# Fitting a helical minibinder to a DUF4143 domain

The site on this bacterial DUF4143 domain-containing protein posed a problem of mixed chemistry. Its helices displayed phenylalanine, leucine and methionine beside threonine, aspartate and arginine, so a binder had to cover greasy surface without stranding polar groups away from water.

Target sequence: MAALGLGPDDLLADLNTFGLLFETMCVRDLRVYADSLQGNVYHYRDKNGLECDAVVHLRNGSYGLVEIKLGGDRLIEEGAQTLLRLARKIDVTKMKVPSFLMVLTGTSKYAFRREDGVLVVPVGCLKD

Starting minibinder, 78 residues: SEYYISLFNKLLPAMTKEERRLLIKALREIKKNAKSEEEKERLLKQLAYIVSLFFPGDPDFSAEVLFFVFKVEVERVN

Backbone model:
């Protein structure tokens, strides 16, 4: 199966809507996954505008930060950098350190860990 | 092009309200903004691929969308 190309910069409006649809469906799949582990998924936004697409809380009290990106090396890099910034800004006097940082994507064939520690996980891996 | 829009319309009842809203918005943006029939077709194919990632268990949608994506990519290689 050939990869779907996300095109030139003139697709910006289409990328936003395509991305929003992908994100909406990814959150649905994340909630099914989290439910099987008796956990929860929520969107995070604080007073300072710090925002995370999805936070996965697990039964054991640990949590992970998830950024959802349709795909391609650029979007995956952007998602990873967002997660690293979020992790640096967590007030550890009030919150645990996140157990994982993950970019959930539609274009990768297998999950892997980046050198910076961020996981890249295709949405199909949530069902396996 | 009208064929793909008809195909997506068959799947609207299986989607949540928010998913339907975003799909319809995406279809409208493709219709308004595509500069050629070739670009319109490419964007519809991308949208079909995205949706197919989440509805593999719906035999009417999953089979038609996956077959469409596969056929187009095979024809494109040739």
């Amino acid at each position: 199966m050939a990869a779907l190309g996300l095109g030139p910069d003139d697709l910006l409006a289409d990328l936003n809507t395509f991305g929003l649809l992908f994100e909406t469906m990814c959150v649905r799949d994340l909630r099914v996954y989290a439910d099987s582990l008796q956990g929860n998924v929520y969107h995070y936004r604080d007073k300072n505008g710090l925002e995370c697409d999805a936070v996965v809380h697990l039964r054991n009290g640990s949590y992970g930060l998830v950024e959802i990106k349709l795909g391609g090396d650029r979007l995956i890099e952007e998602g990873a950098q967002t997660l690293l910034r979020l992790a640096r800004k967590i007030d550890v006097t009030k919150m645990k350190v996140p157990s994982f940082l993950m970019v959930l994507t539609g274009t990768s064939k297998y999950a892997f860990r980046r050198e910076d520690g961020v996981l890249v996980v295709p949405v199909g891996c949530l069902k396996d | 092009s009208e064929y793909y829009i008809s195909l997506f319309n068959k799947l609207l009842p299986a989607m949540t309200k928010e998913e339907r809203r975003l799909l319809i918005k995406a279809l409208r943006e493709i219709k308004k903004n595509a500069k050629s029939e070739e670009e319109k077709e490419r964007l519809l194919k991308q949208l079909a691929y995205i949706v197919s990632l989440f509805f593999p268990g719906d035999p009417d949608f999953s089979a038609e969308v996956l077959f469409f994506v596969f056929k187009v990519e095979v024809e494109r290689v040739n």

None of these binders was made or assayed; all structures and binding effects were computed.

In the starting model, binder helix 2 ran past target Thr17, Phe18, Leu21 and Arg28, while helix 3 covered target Phe18, Phe22, Met25 and Val123. In each round, a script applied substitutions to the parent, meaning the best design up to that point.

## Round 1: P13A, V65I and F68Y

Binder Pro13 lay in helix 1, and Val65 and Phe68 in helix 4, none in steady contact with the target. With these substitutions present, the binder's predicted hold tightened, and the variant became the parent.

The new side chains also stayed off the target, and binder Leu43 lost its contact with target Leu11, so the interface did not explain the gain. Alanine restores the backbone NH that proline lacks and may have steadied helix 1, but its effect was not isolated.

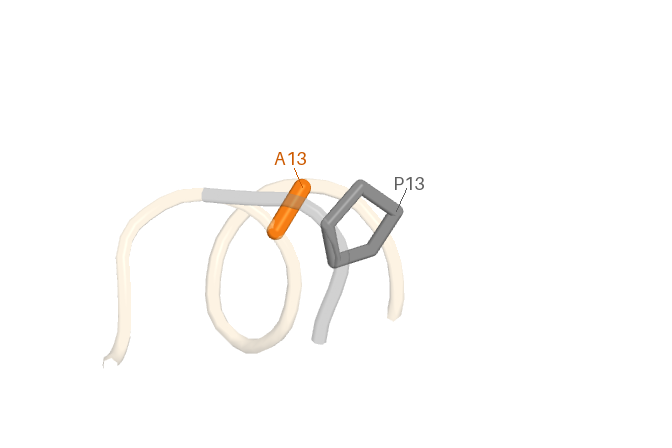
P13A, old side chain gray and new one orange, with no target residue (blue elsewhere) near enough to draw. Here and below, any dashes link polar atoms that lie close in one sampled model; the text goes by what most predictions agree on, which may be fewer bonds.

## Round 2: E29Q, I50E and F55M

Binder Glu29 hydrogen-bonded to target Thr17 near the like-charged Asp14. Binder Ile50 nestled against target Phe18, Phe22 and Leu70, and Phe55 grazed target Met25 and Arg28. In predicted binding, the variant was far inferior to the parent.

It could not be placed reliably on the target. The likeliest cause was the carboxylate at position 50, which would have to shed water among nonpolar neighbours.

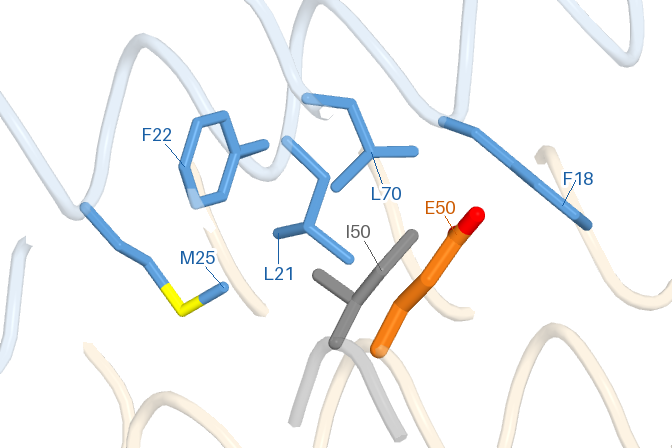
I50E with target Phe18, Leu21, Phe22, Met25 and Leu70.

## Round 3: E19N and L22S

In binder helix 2, Glu19 formed a salt bridge with target Arg28 and leaned on Thr24 and Met25, while Leu22 covered target Leu20 and Leu21. Introducing the pair gave much looser predicted binding.

No convincing bound arrangement emerged. Asparagine is shorter than glutamate and uncharged, and serine offers little nonpolar surface, so the helix may have lost ion pairing and packing together.

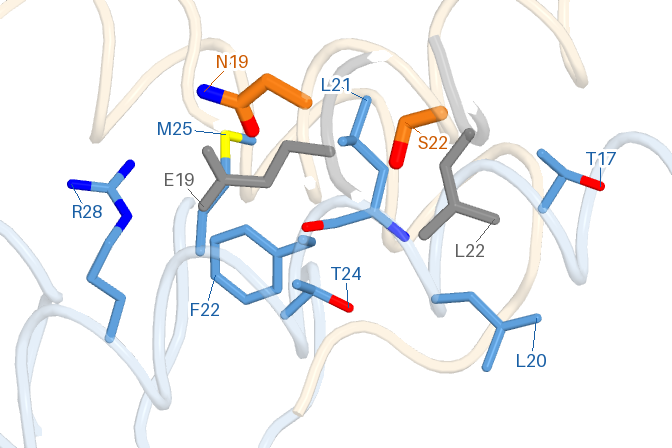
E19N and L22S with target Leu20, Leu21, Thr24, Met25 and Arg28.

## Round 4: T16E, D58S and A63F

Thr16, in a binder loop, only brushed target Arg28. Binder Asp58, in another loop, and Ala63, in helix 4, had no lasting target contacts. Computed affinity improved, and all three substitutions were carried forward.

Glu16 now lay against target Arg28, and binder Phe55 settled onto target Met25, while Ser58 and Phe63 stayed clear. A longer, acidic side chain plausibly suited the arginine, although no salt bridge from it was seen and the other changes may have contributed.

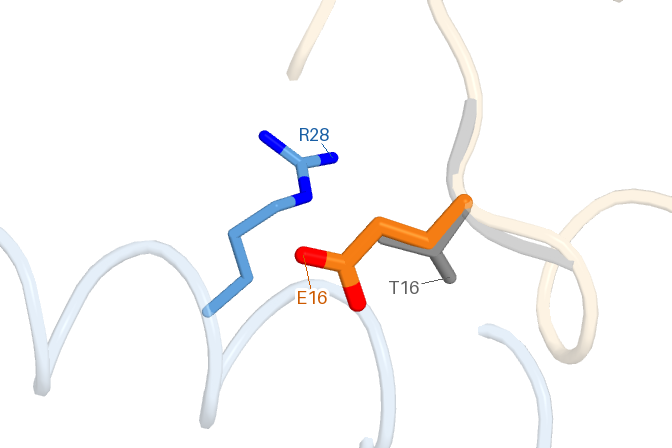
T16E beside target Arg28.

## Round 5: N33S, I50R and F54L

Binder Asn33 skimmed target Asp14 and Leu15. In helix 3, Ile50 met target Phe18, Phe22 and Leu70, and binder Phe54 spread across target Phe22, Met25, Cys26, Asp29 and Val123. The substitutions greatly weakened modelled binding.

The binder's position became uncertain. Arginine, like glutamate before it, accompanied a collapse, suggesting that charge of either sign was unwelcome at position 50. Losing the broad ring at 54 could also have been costly.

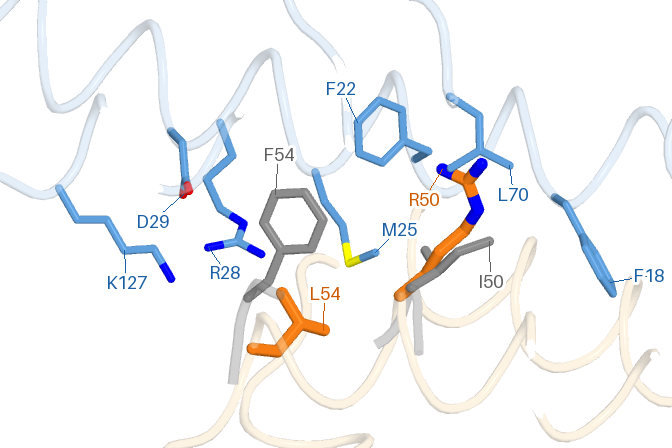
I50R and F54L with target Phe18, Phe22, Met25, Asp29 and Leu70.

## Round 6: M15L and E19D

Binder loop residue Met15 lightly touched target Leu21 and Met25, and Glu19 held the salt bridge to target Arg28. With both replaced, the predicted hold loosened sharply.

There was no dependable complex to inspect. Aspartate keeps the charge but is a methylene shorter, so reach may have mattered, though the branched leucine at 15 was another suspect.

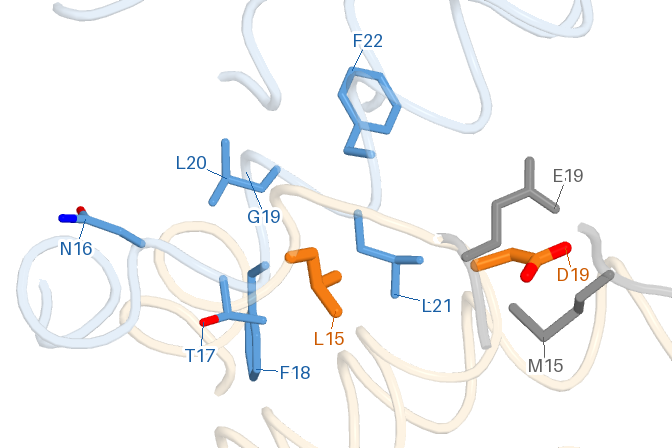
E19D and M15L with target Thr17, Phe18, Leu20, Leu21 and Phe22.

## Round 7: L22D and Q46E

Binder Leu22 rested on target Thr17, Leu20 and Leu21, and Gln46, in helix 3, on target Phe18. For predicted binding, the variant was about on par with the parent, which was retained.

Asp22 still touched target Leu21 and hydrogen-bonded to Thr24, while Glu46 contacted target Leu6 and Phe18. Binder Met15 gained packing with target Met25, and Leu53 parted from target Phe22. The hydrogen bond may have compensated for lost nonpolar contact, as can happen where water reaches an interface edge.

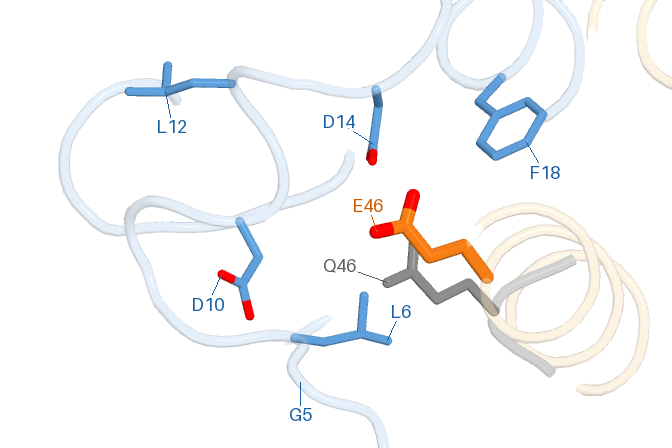
Q46E with target Leu6, Asp10, Asp14 and Phe18.

## Round 8: R42E and L47A

Both positions lay in binder helix 3, where Arg42 had no steady target partner and Leu47 pressed against target Phe18. Introducing these changes produced far looser computed binding.

The model found no trustworthy docking. Alanine probably left a gap beside the target's ring, and the charge reversal at 42 may have been unfavourable near the target's acidic loop around Asp10.

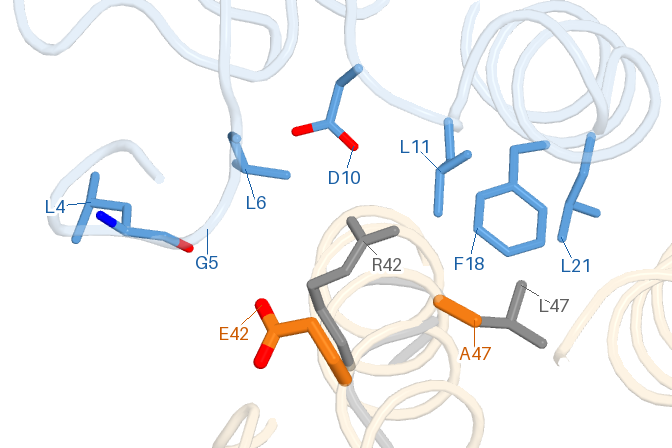
L47A and R42E with target Leu6, Asp10, Leu11, Phe18 and Leu21.

## Round 9: M15V, E39D and R42H

Binder Met15 made glancing contact with target Leu21 and Met25, whereas Glu39 and Arg42 in helix 3 made none that persisted. Predicted affinity worsened greatly.

Val15 grazed target Met25 and Arg28, and Asp39 and His42 remained unengaged. Binder Tyr49 gained packing with target Gly106, but Leu43 came away from target Phe18. These modest shifts did not account for so large a loss.

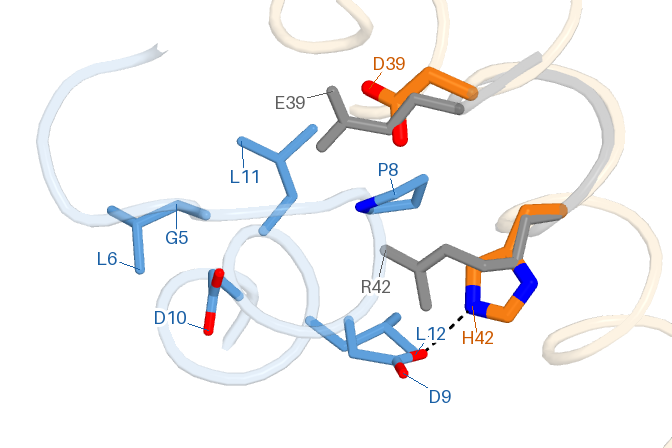
R42H and E39D with target Leu6, Pro8, Asp9, Asp10 and Leu11.

## Round 10: L23N, L43E and L47M

Binder Leu23, in helix 2, just reached target Leu21, while Leu43 and Leu47 both bore on target Phe18. The substitutions severely weakened predicted binding.

No well-defined complex resulted. Replacing two leucines with polar residues probably disrupted the hydrophobic surround of target Phe18, and perhaps the packing between the binder's own helices.

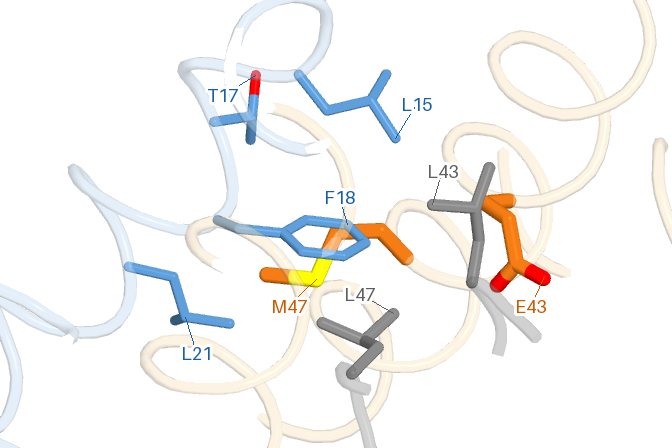
L43E and L47M with target Leu15, Thr17, Phe18 and Leu21.

## Round 11: L22F, E29L and I30L

Along binder helix 2, Leu22 covered target Thr17, Leu20 and Leu21, Glu29 hydrogen-bonded to target Thr17, and Ile30 touched target Phe18. With this set present, the modelled hold became much looser.

The binding mode was unresolved. Leucine at 29 could not keep the hydrogen bond, and the altered shapes at 22 and 30 may have fitted poorly despite being hydrophobic.

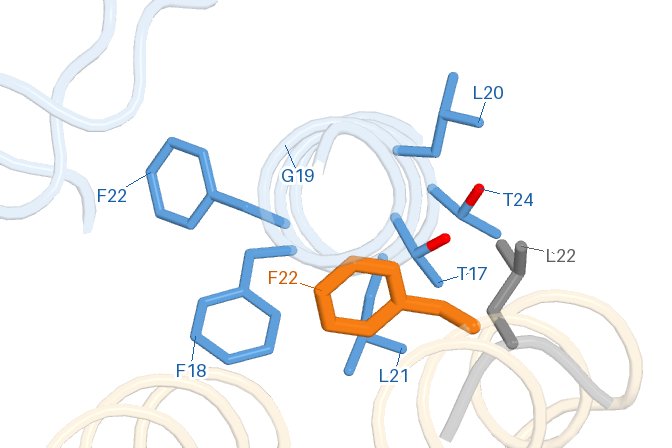
L22F with target Thr17, Leu20, Leu21 and Thr24.

## Round 12: M15R, R42K and L53I

Binder Met15 brushed target Leu21 and Met25, and Arg42 was unengaged. Binder Leu53 lay on target Phe22, Gly106 and Val123, with a backbone hydrogen bond to target Lys127. In computed binding, the variant fell far below the parent.

It had no reliable placement. Arginine at 15 may have been repelled by target Arg28, and isoleucine, which branches nearer the backbone, may not have filled leucine's space.

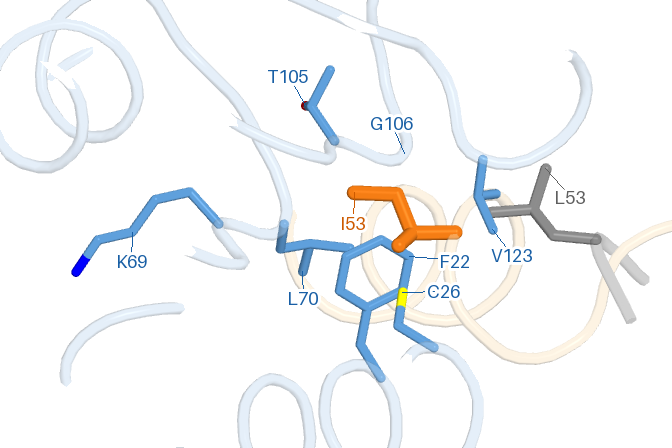
L53I with target Phe22, Cys26, Leu70, Gly106 and Val123.

## Round 13: K40A and E73A

Neither binder Lys40, in helix 3, nor Glu73, in helix 4, touched the target steadily. Introducing the alanines gave tighter predicted binding, and this variant became the parent.

Neither alanine engaged the target. Binder Met15 gained packing with target Met25, while Glu19 lost contact with target Thr24 and Leu53 with target Phe22. Alanine's preference for helices may have helped the fold, but the contacts offered no clear explanation.

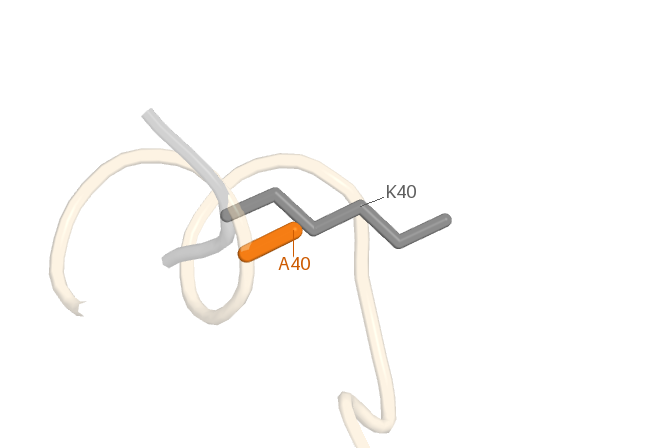
K40A, with no target residue near enough to draw.

## Round 14: L23A and A26Q

In binder helix 2, Leu23 skimmed target Leu21, and Ala26 sat against target Phe18. Computed affinity worsened drastically.

The binder could not be docked with confidence. Glutamine was probably too large and polar for alanine's place beside the ring, and trimming Leu23 may have removed internal support.

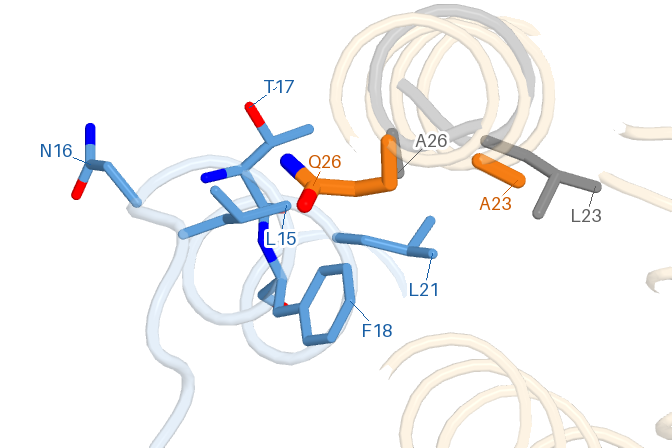
A26Q and L23A with target Leu15, Thr17, Phe18 and Leu21.

## Round 15: E16H, E19Q and L47F

Binder Glu16 and Glu19 both lay against target Arg28, with Glu19 forming the salt bridge and also touching target Met25. Binder Leu47 contacted target Phe18. The substitutions greatly weakened predicted binding.

His16 scarcely reached the arginine, and Gln19 lay on target Leu21 and Met25 without a salt bridge. Phe47 touched target Phe18 and Leu21, and binder Ile50 gained target Gly106, but binder Ala26, Ile30 and Leu43 all lost Phe18. The bulkier residue may have crowded its neighbours off that ring just as the arginine lost its acidic partners.

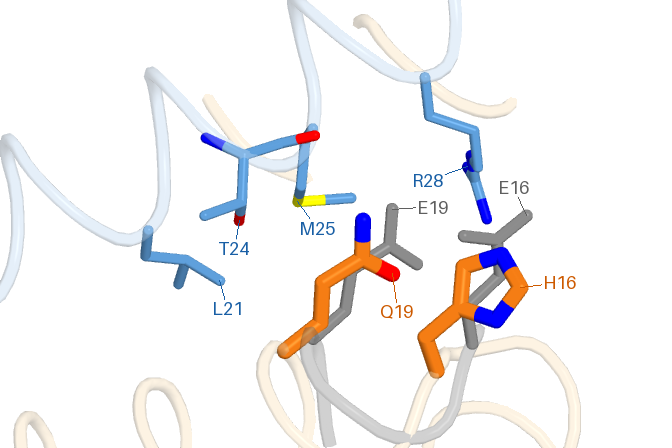
E19Q and E16H with target Leu21, Thr24, Met25 and Arg28.

## Round 16: L22R, K45R and F54W

Binder Leu22 covered target Thr17, Leu20 and Leu21, and Lys45 had no steady partner. Binder Phe54 spanned target Phe22, Met25, Cys26, Asp29 and Val123. With these replaced, the predicted hold loosened greatly.

Arg22 stayed on the target leucines and hydrogen-bonded to target Thr24 and the Leu20 backbone, while Arg45 remained free. Trp54 kept phenylalanine's contacts and added a hydrogen bond to target Asp29. Binder Glu29, Gln46 and Ile50 also gained interactions, but Leu53 lost target Gly106 and Val123. The larger indole may have displaced Leu53, and the new hydrogen bonds may not have repaid the cost of shedding water.

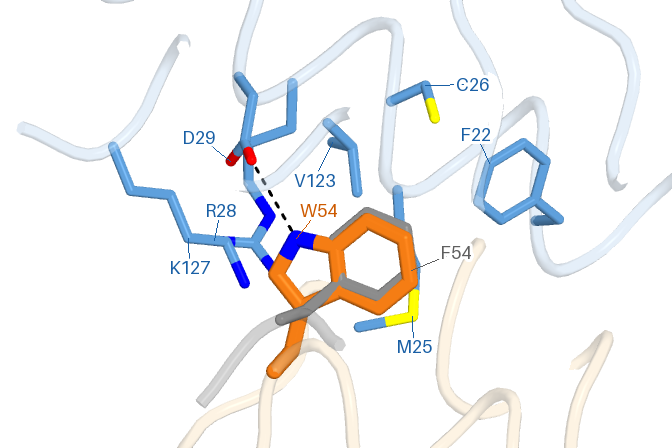
F54W with target Phe22, Met25, Cys26, Asp29 and Val123.

## Round 17: E29P, Q46E and F54P

Binder Glu29 hydrogen-bonded to target Thr17, Gln46 touched target Leu6 and Phe18, and Phe54 covered the patch around target Phe22 and Met25. In modelled binding, the variant was far inferior to the parent.

No credible bound structure remained. Q46E had been tolerated alongside L22D, so suspicion fell on the prolines, which could distort both contact helices while removing the hydrogen bond and the ring.

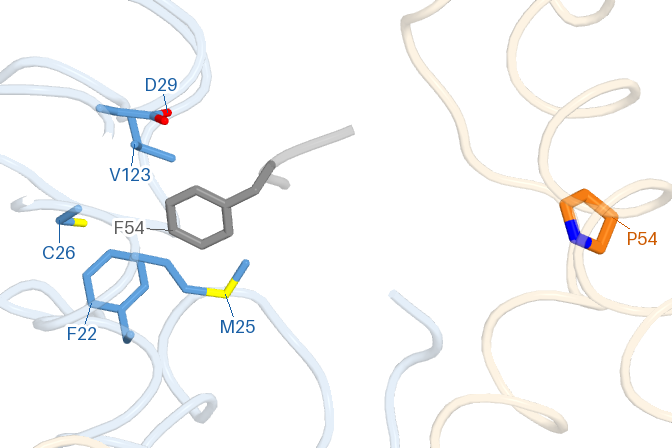
F54P with target Phe22, Met25, Cys26, Asp29 and Val123.

## Round 18: L22M, L43Q and L53V

Of these binder leucines, Leu22 met target Thr17, Leu20 and Leu21, Leu43 met target Phe18, and Leu53 met target Gly106 and Val123. Introducing the substitutions gave much looser predicted binding.

Met22 lay on target Leu20, Leu21 and Thr24, and Gln43 still touched target Phe18, but Val53 hardly reached leucine's former partners. Binder Gln46 gained hydrogen bonds to the target backbone at Asp10 and Leu12, and Glu64 met target Leu4. These additions apparently could not offset a shorter side chain at 53 and a polar one at 43.

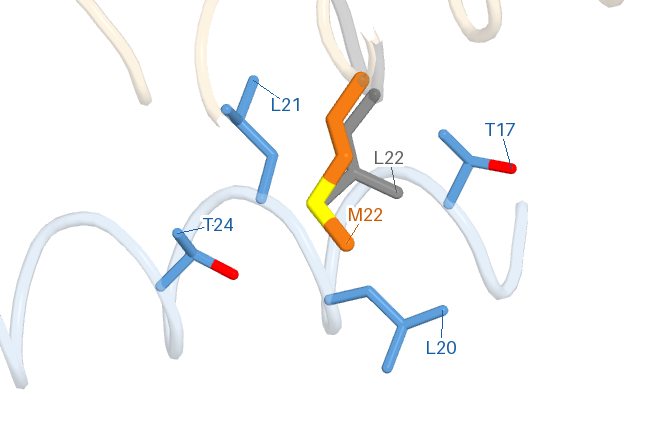
L22M with target Thr17, Leu20, Leu21 and Thr24.

## The resulting design

The best design came from round 13 and carried P13A, T16E, K40A, D58S, A63F, V65I, F68Y and E73A. Its predicted binding was far better than that of the starting design, and its interface was modelled with confidence.

Final sequence: SEYYISLFNKLLAAMEKEERRLLIKALREIKKNAKSEEEAERLLKQLAYIVSLFFPGSPDFSFEILFYVFKVAVERVN

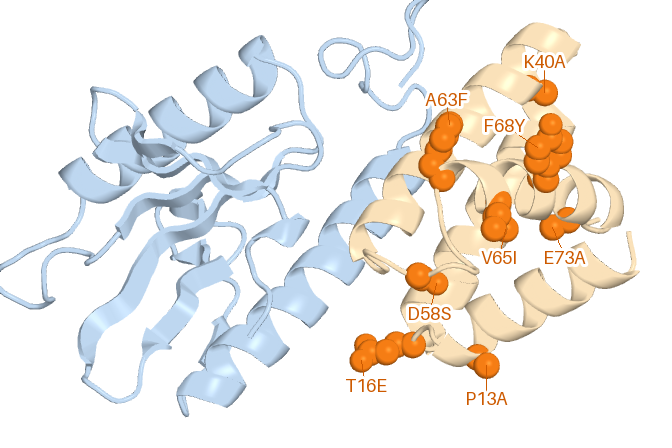
The final complex, target pale blue and binder pale orange, with side chains that differ from the start as orange spheres.

## What this target wants from a binder

The predictions favoured a closely fitted nonpolar centre. Around target Phe18, that meant a small Ala26 and aliphatic Ile30, Leu43, Leu47 and Ile50 on the binder. Further along, it meant the reach of binder Leu53 toward target Gly106 and Val123, and the phenyl ring of Phe54 over target Phe22, Met25 and Cys26.

At the margins, they favoured binder glutamates at 16 and 19 beside target Arg28, a hydrogen-bonding Glu29 at target Thr17, and Met15 and Phe55 on target Met25. Binder Leu22 and Gln46 could be exchanged together for acids, without predicted gain.

Variants fared badly when they put charge into the centre, resized its side chains, shortened or neutralised binder Glu19, or placed proline in the contact helices. Because substitutions always came in groups, each of these attributions remained an inference. Of those retained, only T16E touched the target steadily, so the predictions favoured preserving the central packing while adjusting the rim and the scaffold behind it.